# Mutating a nanobody against a DUF3786 protein

Our target is a DUF3786 domain-containing protein from Methanomicrobia, possibly a single domain of it: MATLTHGGEYACAFELKLLDWERYSHDEDTDIKTVPLGEAYTLWVKYRMELRVGDGILYKSAKETTLVLEDIKRLIEELQQLADGSKDEVAFDPIEPDFGLVIRRLSKSSLIFDVDVWIDFPNQVSCFYGGYGPGLYFWVDASDIERFASQLGAELHAIFYGMKREEI

Our starting binder is a nanobody: EVQLVESGGGLVQPGGSLRLSCTTSTSTFSNYNFGWYRQAPGKQRELVASITSSGYAAYADSMKGRFTISRDNARNTVFLEMNNLTTEDTAVYYCNADESGRGIYGPEYWGQGTQVTVSS

The predicted pose of the binder on its target:
């Protein structure tokens, strides 16, 4: 479980749990069994997410969704760059978004980052869309970001255990 | 326009404590985020602590456990409590401010600084 949180009493949290992987191709004419294992954009990671305030659940995934491996790898890399100061903003922009995530340094001279995370309702629900999804806005520091990136990396490693590194 | 005035610096022995203050003239103090920086002679200015308009605080790793940033909105004042001081903490300490919601491209305001000297 990867958790982005400021900690403390009544803390807001965004959680991602990476579950498994699958192979998929958007090209309807392609038999995925014929595609090399390391071919770009053909390895997708199944995940669930949760938004919490303290022990309260604001949102919990009703079903598994997926992110392409390249997007998760890029997110981890950019989170590490944000935590080490080489970036001031991460705006998560996956191929098929099911949630939005933006993390920005609060100001040029701040140790504090704001987190804006929200659910993209058309992709998360099978009911009538009313135009609003649940979201959280909260603060974290660099160590919170680094911990979240490390946890995501550990989950990815566990999912792909036994695969050759040159193939992913 | 925001004016920031630091005070509370001075000479202190190793192991001692100081409390720095940063006062501002703005009537919109509660809309601002604040930080403390320091600069030792010949070194780059470094971030010590930050506090949001709502009171969430963060600290540089080397300062955690020794320094505490706080704010008093009624007095338009930000504090830095420094404990267990060493000669390595000798520097000019600067307060800065930015308006909440402006992001990294918004203006920042700086005080003129207050000297802290840790010496036996």
């Amino acid at each position: 479980m990867a958790t982005l949180t400021h900690g403390g009493e009544y803390a807001c949290a965004f959680e991602l749990k990476l579950l498994d992987w699958e192979r998929y191709s958007h090209d309807e004419d392609t038999d995925i069994k014929t595609v090399p294992l390391g071919e770009a954009y053909t390895l997708w990671v199944k995940y669930r997410m949760e938004l919490r305030v303290g022990d309260g659940i604001l949102y919990k995934s009703a079903k598994e969704t997926t992110l392409v491996l390249e997007d998760i790898k890029r997110l981890i890399e950019e989170l590490q760059q944000l935590a080490d100061g080489s970036k001031d903003e991460v705006a998560f922009d996956p191929i098929e978004p099911d949630f939005g995530l933006v993390i920005r340094r609060l100001s040029k001279s701040s140790l504090i980052f704001d987190v804006d995370v929200w659910i993209d309702f058309p992709n998360q629900v099978s009911c009538f869309y009313g135009g609003y999804g649940p979201g959280l806005y909260f603060w974290v520091d660099a160590s919170d970001i680094e911990r979240f990136a490390s946890q995501l990396g550990a989950e990815l490693h566990a999912i792909f255990y036994g695969m050759k590194r040159e193939e992913i | 326009e925001v004016q920031l005035v630091e005070s509370g610096g001075g000479l202190v022995q190793p192991g001692g404590s100081l409390r720095l203050s940063c006062t501002t003239s703005t009537s919109t103090f509660s809309n601002y985020n604040f930080g403390w920086y320091r600069q030792a002679p010949g070194k780059q200015r470094e971030l010590v602590a930050s506090i949001t308009s709502s009171g969430y605080a963060a600290y540089a790793d080397s300062m955690k456990g020794r320094f505490t940033i706080s704010r008093d909105n009624a007095r338009n004042t930000v504090f830095l409590e420094m404990n267990n001081l060493t000669t390595e903490d000798t520097a000019v300490y600067y307060c800065n401010a930015d308006e909440s919601g402006r992001g990294i491209y918004g203006p920042e305001y700086w005080g003129q600084g207050t000297q802290v000297t840790v010496s036996s």

Let's look at the site, numbering each chain sequentially rather than by an antibody scheme. A target loop runs from L106 to I112, flanked by strands carrying R104, R105, D114 and D116. Nearby lie the target's Y137, W139, V140 and D141, along with H6, D88 and D144.

Every structure and binding effect here comes from computation, so treat each as an informed guess that nobody has measured. We build each mutant on the best design so far, which we call the reference.

## 1. Y56M/Y59A

We begin in the binder's CDR2. Y56 rests against target H6, I112, W139 and V140, while Y59 only grazes target L111.

Predicted affinity is lower, and the mutant cannot be placed reliably. Flexible methionine probably replaces the broad aromatic ring poorly, though Y59A may contribute.

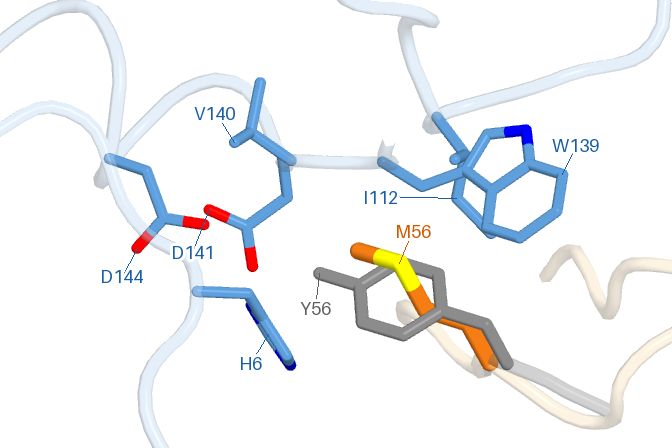
Binder mutation Y56M near target H6, I112, W139 and V140, with the old side chain gray, the new one orange and target residues blue. These views use one predicted model apiece and draw its polar contacts as dashes; the text follows the consensus of the predictions, so the two can differ.

## 2. I51F/A58Y

Binder I51 skims target I112, and binder A58 sits against target L111 and I112.

This mutant comes out behind in the prediction, with no dependable pose. Alanine may already fill the room at 58, although either added ring could be responsible.

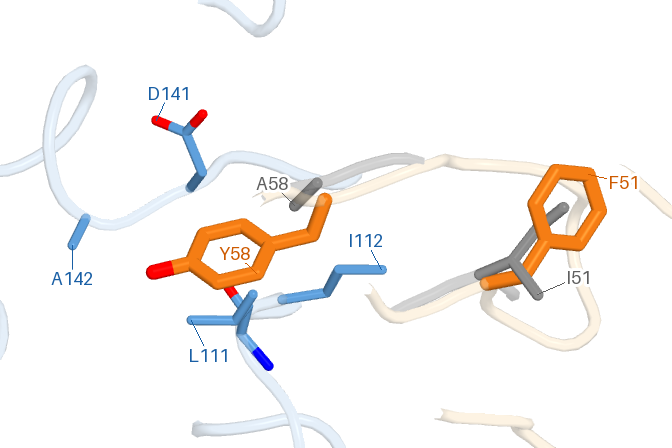
I51F/A58Y overlaid on the reference pose, near target L111 and I112.

## 3. N33M/S50V

In CDR1, binder N33 touches target L106. Binder S50 hydrogen-bonds to the backbone of target L111 and lies against I112.

Predicted binding is sharply reduced, and the pose is uncertain. Valine has no hydroxyl for that backbone bond, a plausible cost that we cannot separate from N33M.

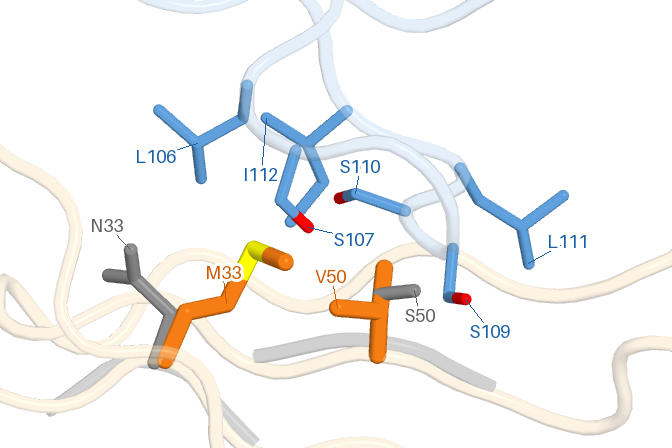
N33M/S50V overlaid on the reference pose, near target L106, L111 and I112.

## 4. S50T/G103S

Again we change binder S50, the partner of target L111, now with CDR3's G103, which brushes target L106 and S107.

The pair is computed to be strongly unfavorable, with no trustworthy pose. Threonine keeps a hydroxyl, so perhaps its extra methyl crowds the site, or CDR3 needs glycine's flexibility.

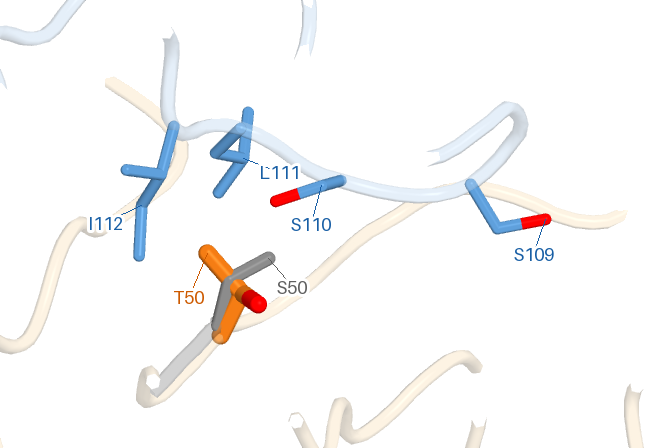
S50T overlaid on the reference pose, near target S109 to I112.

## 5. S50L/T52F

Binder S50 meets target L111 and I112, and binder T52 nestles among target L106, I112 and W139.

We get a much poorer predicted binder, without a convincing placement. These surroundings are hydrophobic, but there may be too little room for larger side chains.

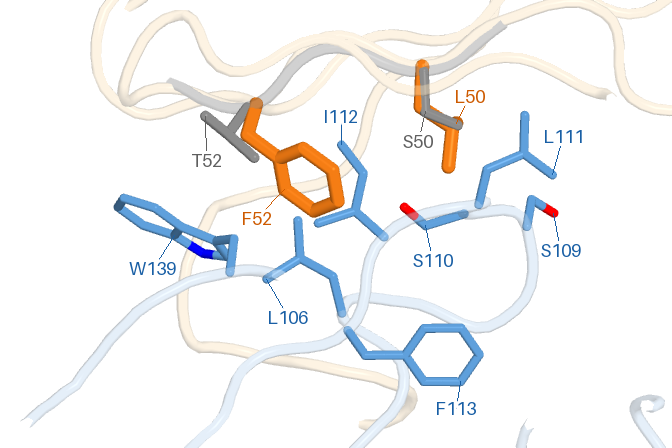
S50L/T52F overlaid on the reference pose, near target L106, L111, I112 and W139.

## 6. S53N/G101R

Neither S53 in the binder's CDR2 nor G101 in its CDR3 has a lasting contact with the target.

Predicted affinity is higher, so this becomes the reference. N53 just reaches target W139, and R101 finds no steady partner. Elsewhere, binder R102 gains a salt bridge to target D116 and leans on Y137, and binder Y105 bonds to the backbone of target R105, while binder I104 and D98 lose some packing. The benefit may come indirectly, from a resettled CDR3.

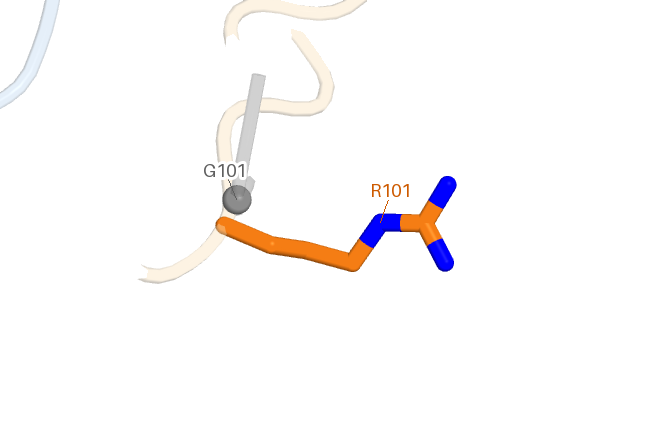
Binder mutation G101R, with no target residue near enough to draw.

## 7. T52L/N53S/D98A

Binder T52 contacts target L106, I112 and W139, binder N53 grazes W139, and binder D98 hydrogen-bonds to target S107.

The mutant falls far behind in the prediction. L52 keeps the same neighbors, but S53 and A98 make no steady contact. Binder S54 also leaves target W139, and binder Y56 leaves V140 while gaining a bond to H6. Leucine's bulk may be nudging CDR2 aside.

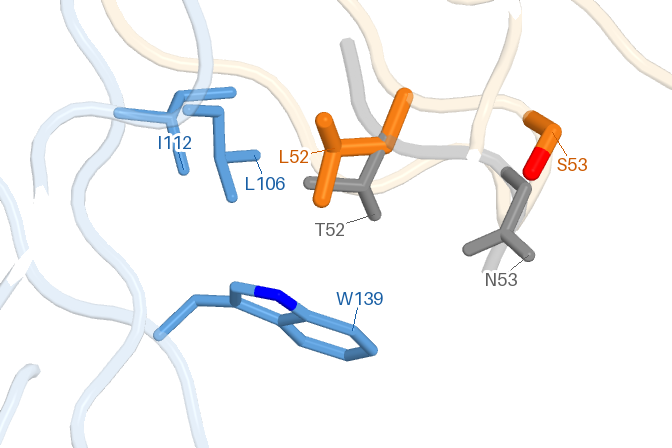
T52L/N53S near target L106, I112 and W139.

## 8. T28N/G55D/D98A

Binder T28 and G55 have no regular target partners, and binder D98 has its bond to target S107.

Predicted binding is improved, and we carry all three mutations forward. N28 and D55 make no steady contact, and A98 only brushes S107. Binder E108 now bonds to target S107 and the K108 backbone, possibly compensating for the aspartate. D98A is therefore tolerable here, though we cannot say which mutation helps.

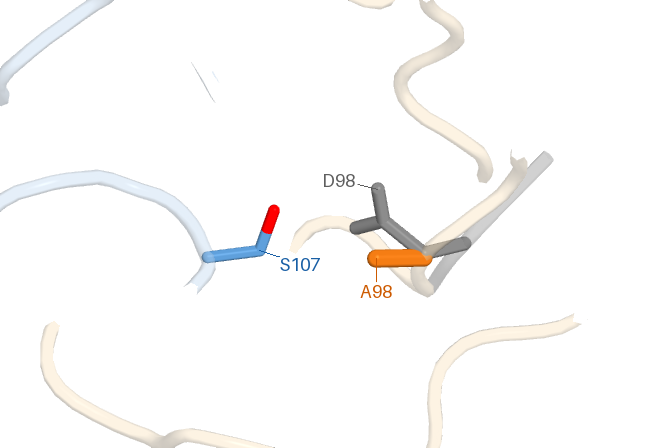
D98A beside target S107.

## 9. T52L/Y56F

Binder T52 now touches target I112 and W139. Binder Y56 has its original packing, plus a hydrogen bond to the backbone of target D141.

This combination is computed to be unfavorable. F56 preserves the packing but lacks the hydroxyl for that bond. L52 reaches target L106, yet binder S54 again loses W139. Both the missing hydroxyl and crowding at 52 are plausible causes.

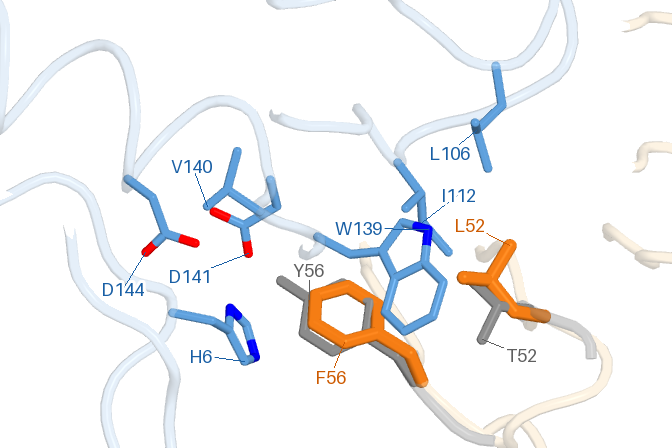
T52L/Y56F near target L106, I112, W139 and D141.

## 10. Y105F/E108I

Binder Y105 lies along target R105 to S107 and bonds to the R105 backbone. Binder E108 hydrogen-bonds with target S107, K108 and S109.

Predicted affinity is much lower, and no reliable pose emerges. Both mutations remove polar groups, probably leaving this polar stretch of the target short of partners.

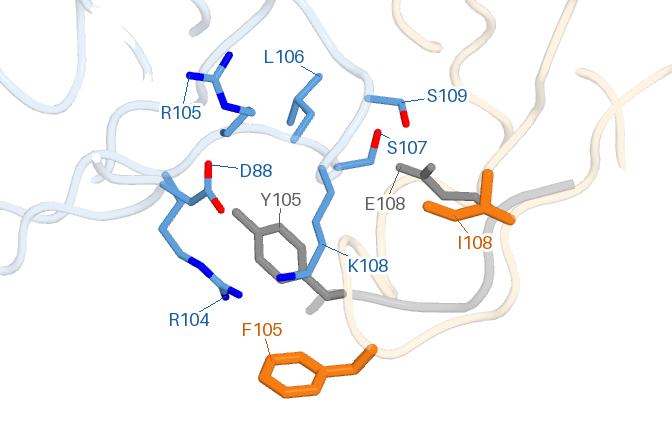
Y105F/E108I overlaid on the reference pose, near target R105 to S109.

## 11. Y56M/N96F/R102F

Binder Y56 covers the patch around target W139, and binder N96 skims target S109. Binder R102 pairs with target D116 and rests on Y137.

The result is a far poorer predicted binder, in a shifted pose. M56 keeps the packing but loses the bond to target D141, and neither phenylalanine holds a steady contact. Removing the positive charge opposite D116 is likely part of the cost.

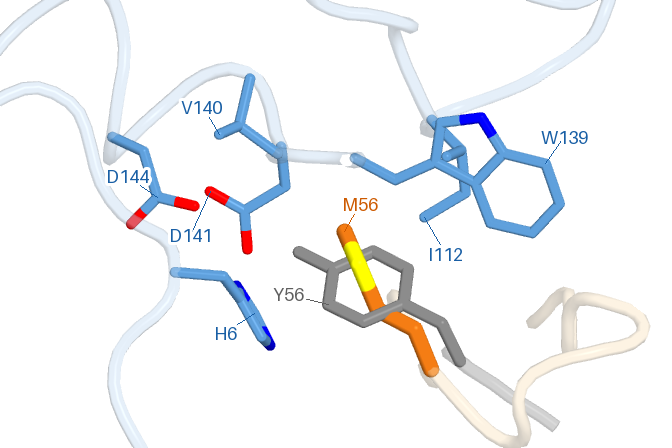
Y56M near target H6, I112, W139 and D141.

## 12. T52A/S54F

Binder T52 and S54 both lie against target W139, and T52 also meets I112.

Predicted binding is essentially unchanged, so we keep the reference. A52 and F54 both touch W139, while binder positions 52 and 58 lose I112. Either the mutations matter little or their effects cancel.

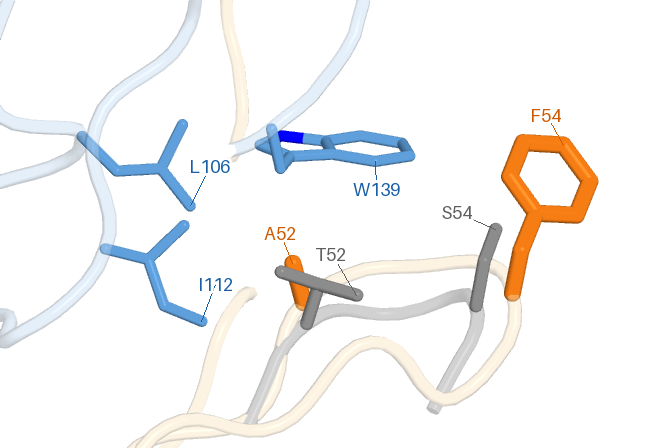
T52A/S54F near target L106, I112 and W139.

## 13. N33D/Y56S

Binder N33 now only grazes target L106, whereas binder Y56 spans target H6, I112, W139, V140 and D141.

The mutant comes out far behind in the prediction, its pose unresolved. Serine presumably cannot cover that patch or reach D141, and a charge beside L106 may add to the penalty.

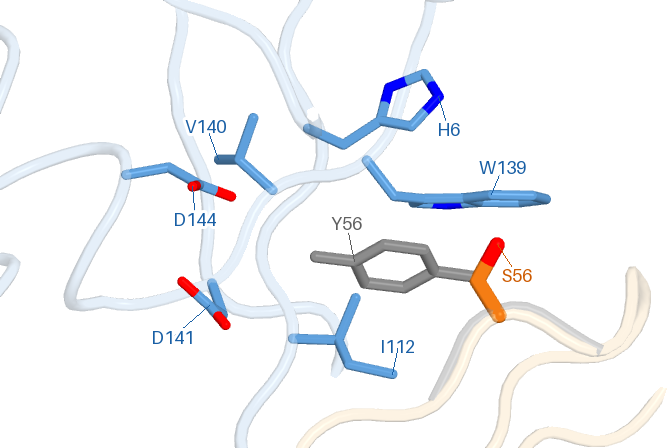
Y56S overlaid on the reference pose, near target H6, I112, W139 and D141.

## 14. T52A/R102K

Binder T52 sits against target I112 and W139, and binder R102 engages target D116 and Y137.

This is a better predicted binder and our new reference. A52 retains both neighbors. K102 gives up Y137 but bridges target D114 as well as D116, and binder Y56 gains a bond to target D144. A small residue at 52 may let CDR2 settle while lysine suits the acidic pair, but neither is tested alone.

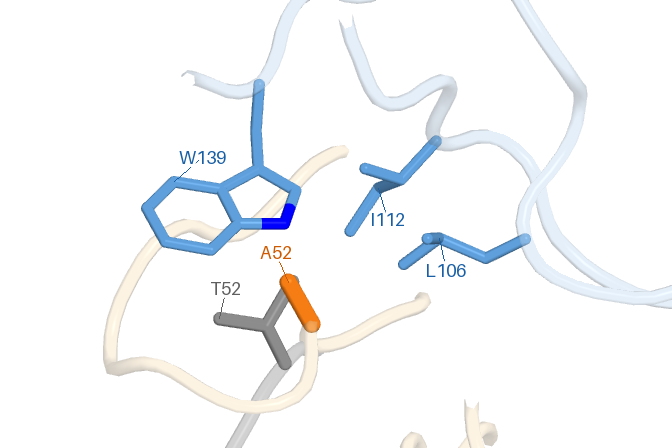
T52A near target L106, I112 and W139.

## 15. S50I/A58E/S100P

Binder S50 and A58 both contact target L111 and I112, with S50 bonding to the L111 backbone. Binder S100 lightly touches target L106.

Predicted binding is greatly reduced, and the pose moves. I50 now meets target W139, E58 keeps only I112, and P100 meets Y137. Framework residues Y37 and L47 lose target S109 and L111, respectively. Larger side chains at 50 and 58 plausibly dislodge the target loop, though proline may also reshape CDR3.

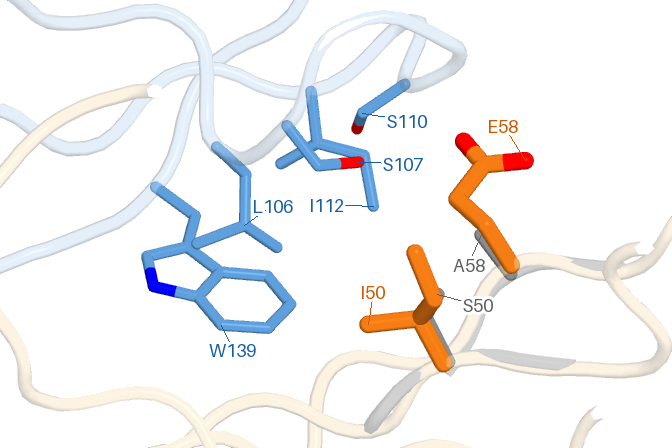
S50I/A58E with the old binder overlaid on the new pose, near target L106, I112 and W139.

## 16. S100Y/K102R

Binder S100 is at the edge of target L106, and binder K102 bridges target D114 and D116.

Predicted affinity stays about level, and the reference stands. Y100 rests on L106, R102 pairs with D116 alone, and binder Y56 loses target D144. Either positive residue may serve at 102, unless the added packing masks a loss.

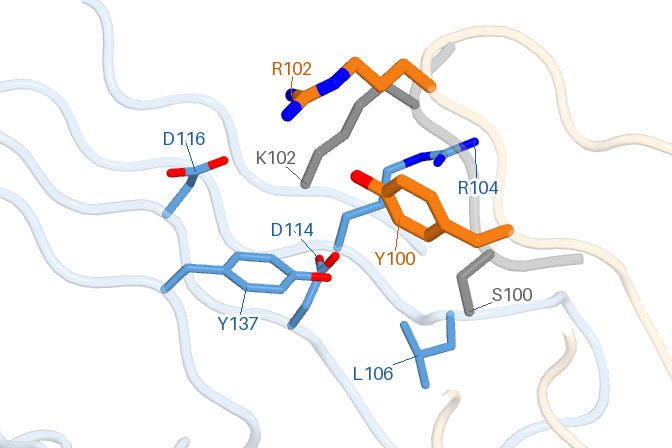
S100Y/K102R near target L106, D114 and D116.

## 17. Y59F/Y105F

Binder Y59 grazes target L111. Binder Y105 lies among target D88, R104, R105, S107 and K108, bonding to the R105 backbone.

Removing both hydroxyls is computed to be unfavorable. F59 behaves like the tyrosine, but F105 loses all steady contact, and binder R101 ends up near the like-charged target R104. That suggests the hydroxyl at 105 holds its ring in place.

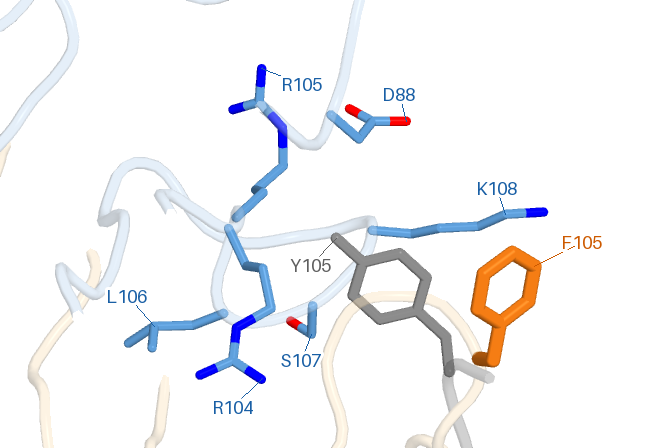
Y105F near target D88 and R104 to K108.

## 18. A52W/A58L

Binder A52 fits against target I112 and W139, and binder A58 against L111 and I112.

Predicted affinity is far lower, with no credible pose. As with earlier enlargements at these positions, lack of room is the likely reason.

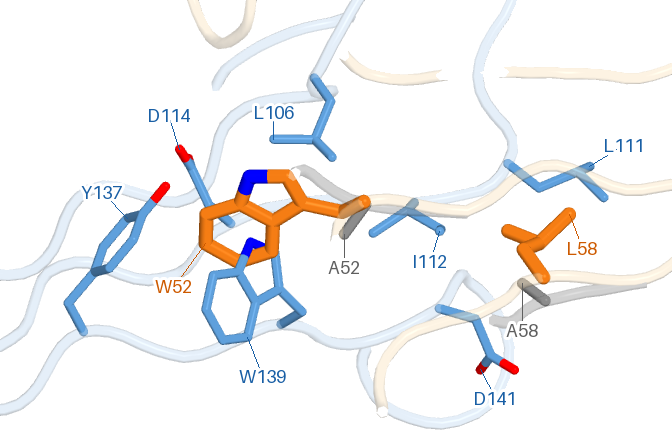
A52W/A58L overlaid on the reference pose, near target L111, I112 and W139.

## The resulting design

The best design is mutant 14, which carries T28N/T52A/S53N/G55D/D98A/G101R/R102K. It comes out far ahead of the start in the prediction, with a confidently modelled interface.

Here is its sequence: EVQLVESGGGLVQPGGSLRLSCTTSTSNFSNYNFGWYRQAPGKQRELVASIANSDYAAYADSMKGRFTISRDNARNTVFLEMNNLTTEDTAVYYCNAAESRKGIYGPEYWGQGTQVTVSS

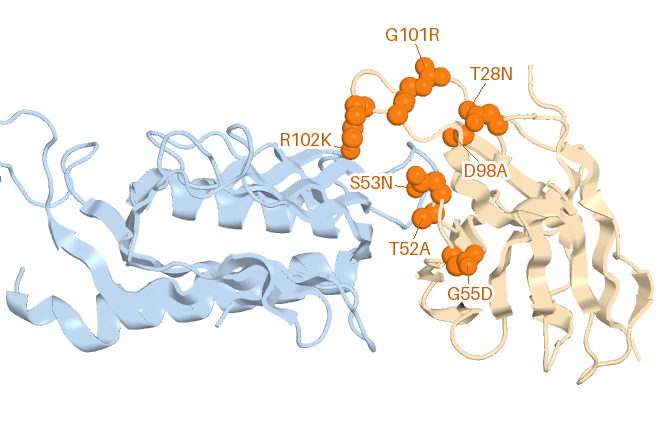
The final complex, with the target pale blue, the binder pale orange and side chains that differ from the start as orange spheres.

## What this target wants

Because our mutations come in groups, these preferences are inferences. Around target L111, I112 and W139, the predictions favor small binder residues: serine at 50 for its backbone bond, alanine or threonine at 52, and alanine at 58. Beside them they favor tyrosine at 56, whose ring covers the hydrophobic patch and whose hydroxyl can reach target D141 and D144.

In CDR3, they favor a positive charge at 102 facing target D114 and D116, tyrosine at 105 against the target R105 backbone, and glutamate at 108 bonding to target K108 and S109. Binder N33, Y37 and L47 complete the modelled hold on the target loop.

The predictions argue against adding bulk at binder positions 50, 52 and 58, removing the charge at 102, or stripping the polar groups from 56, 105 and 108.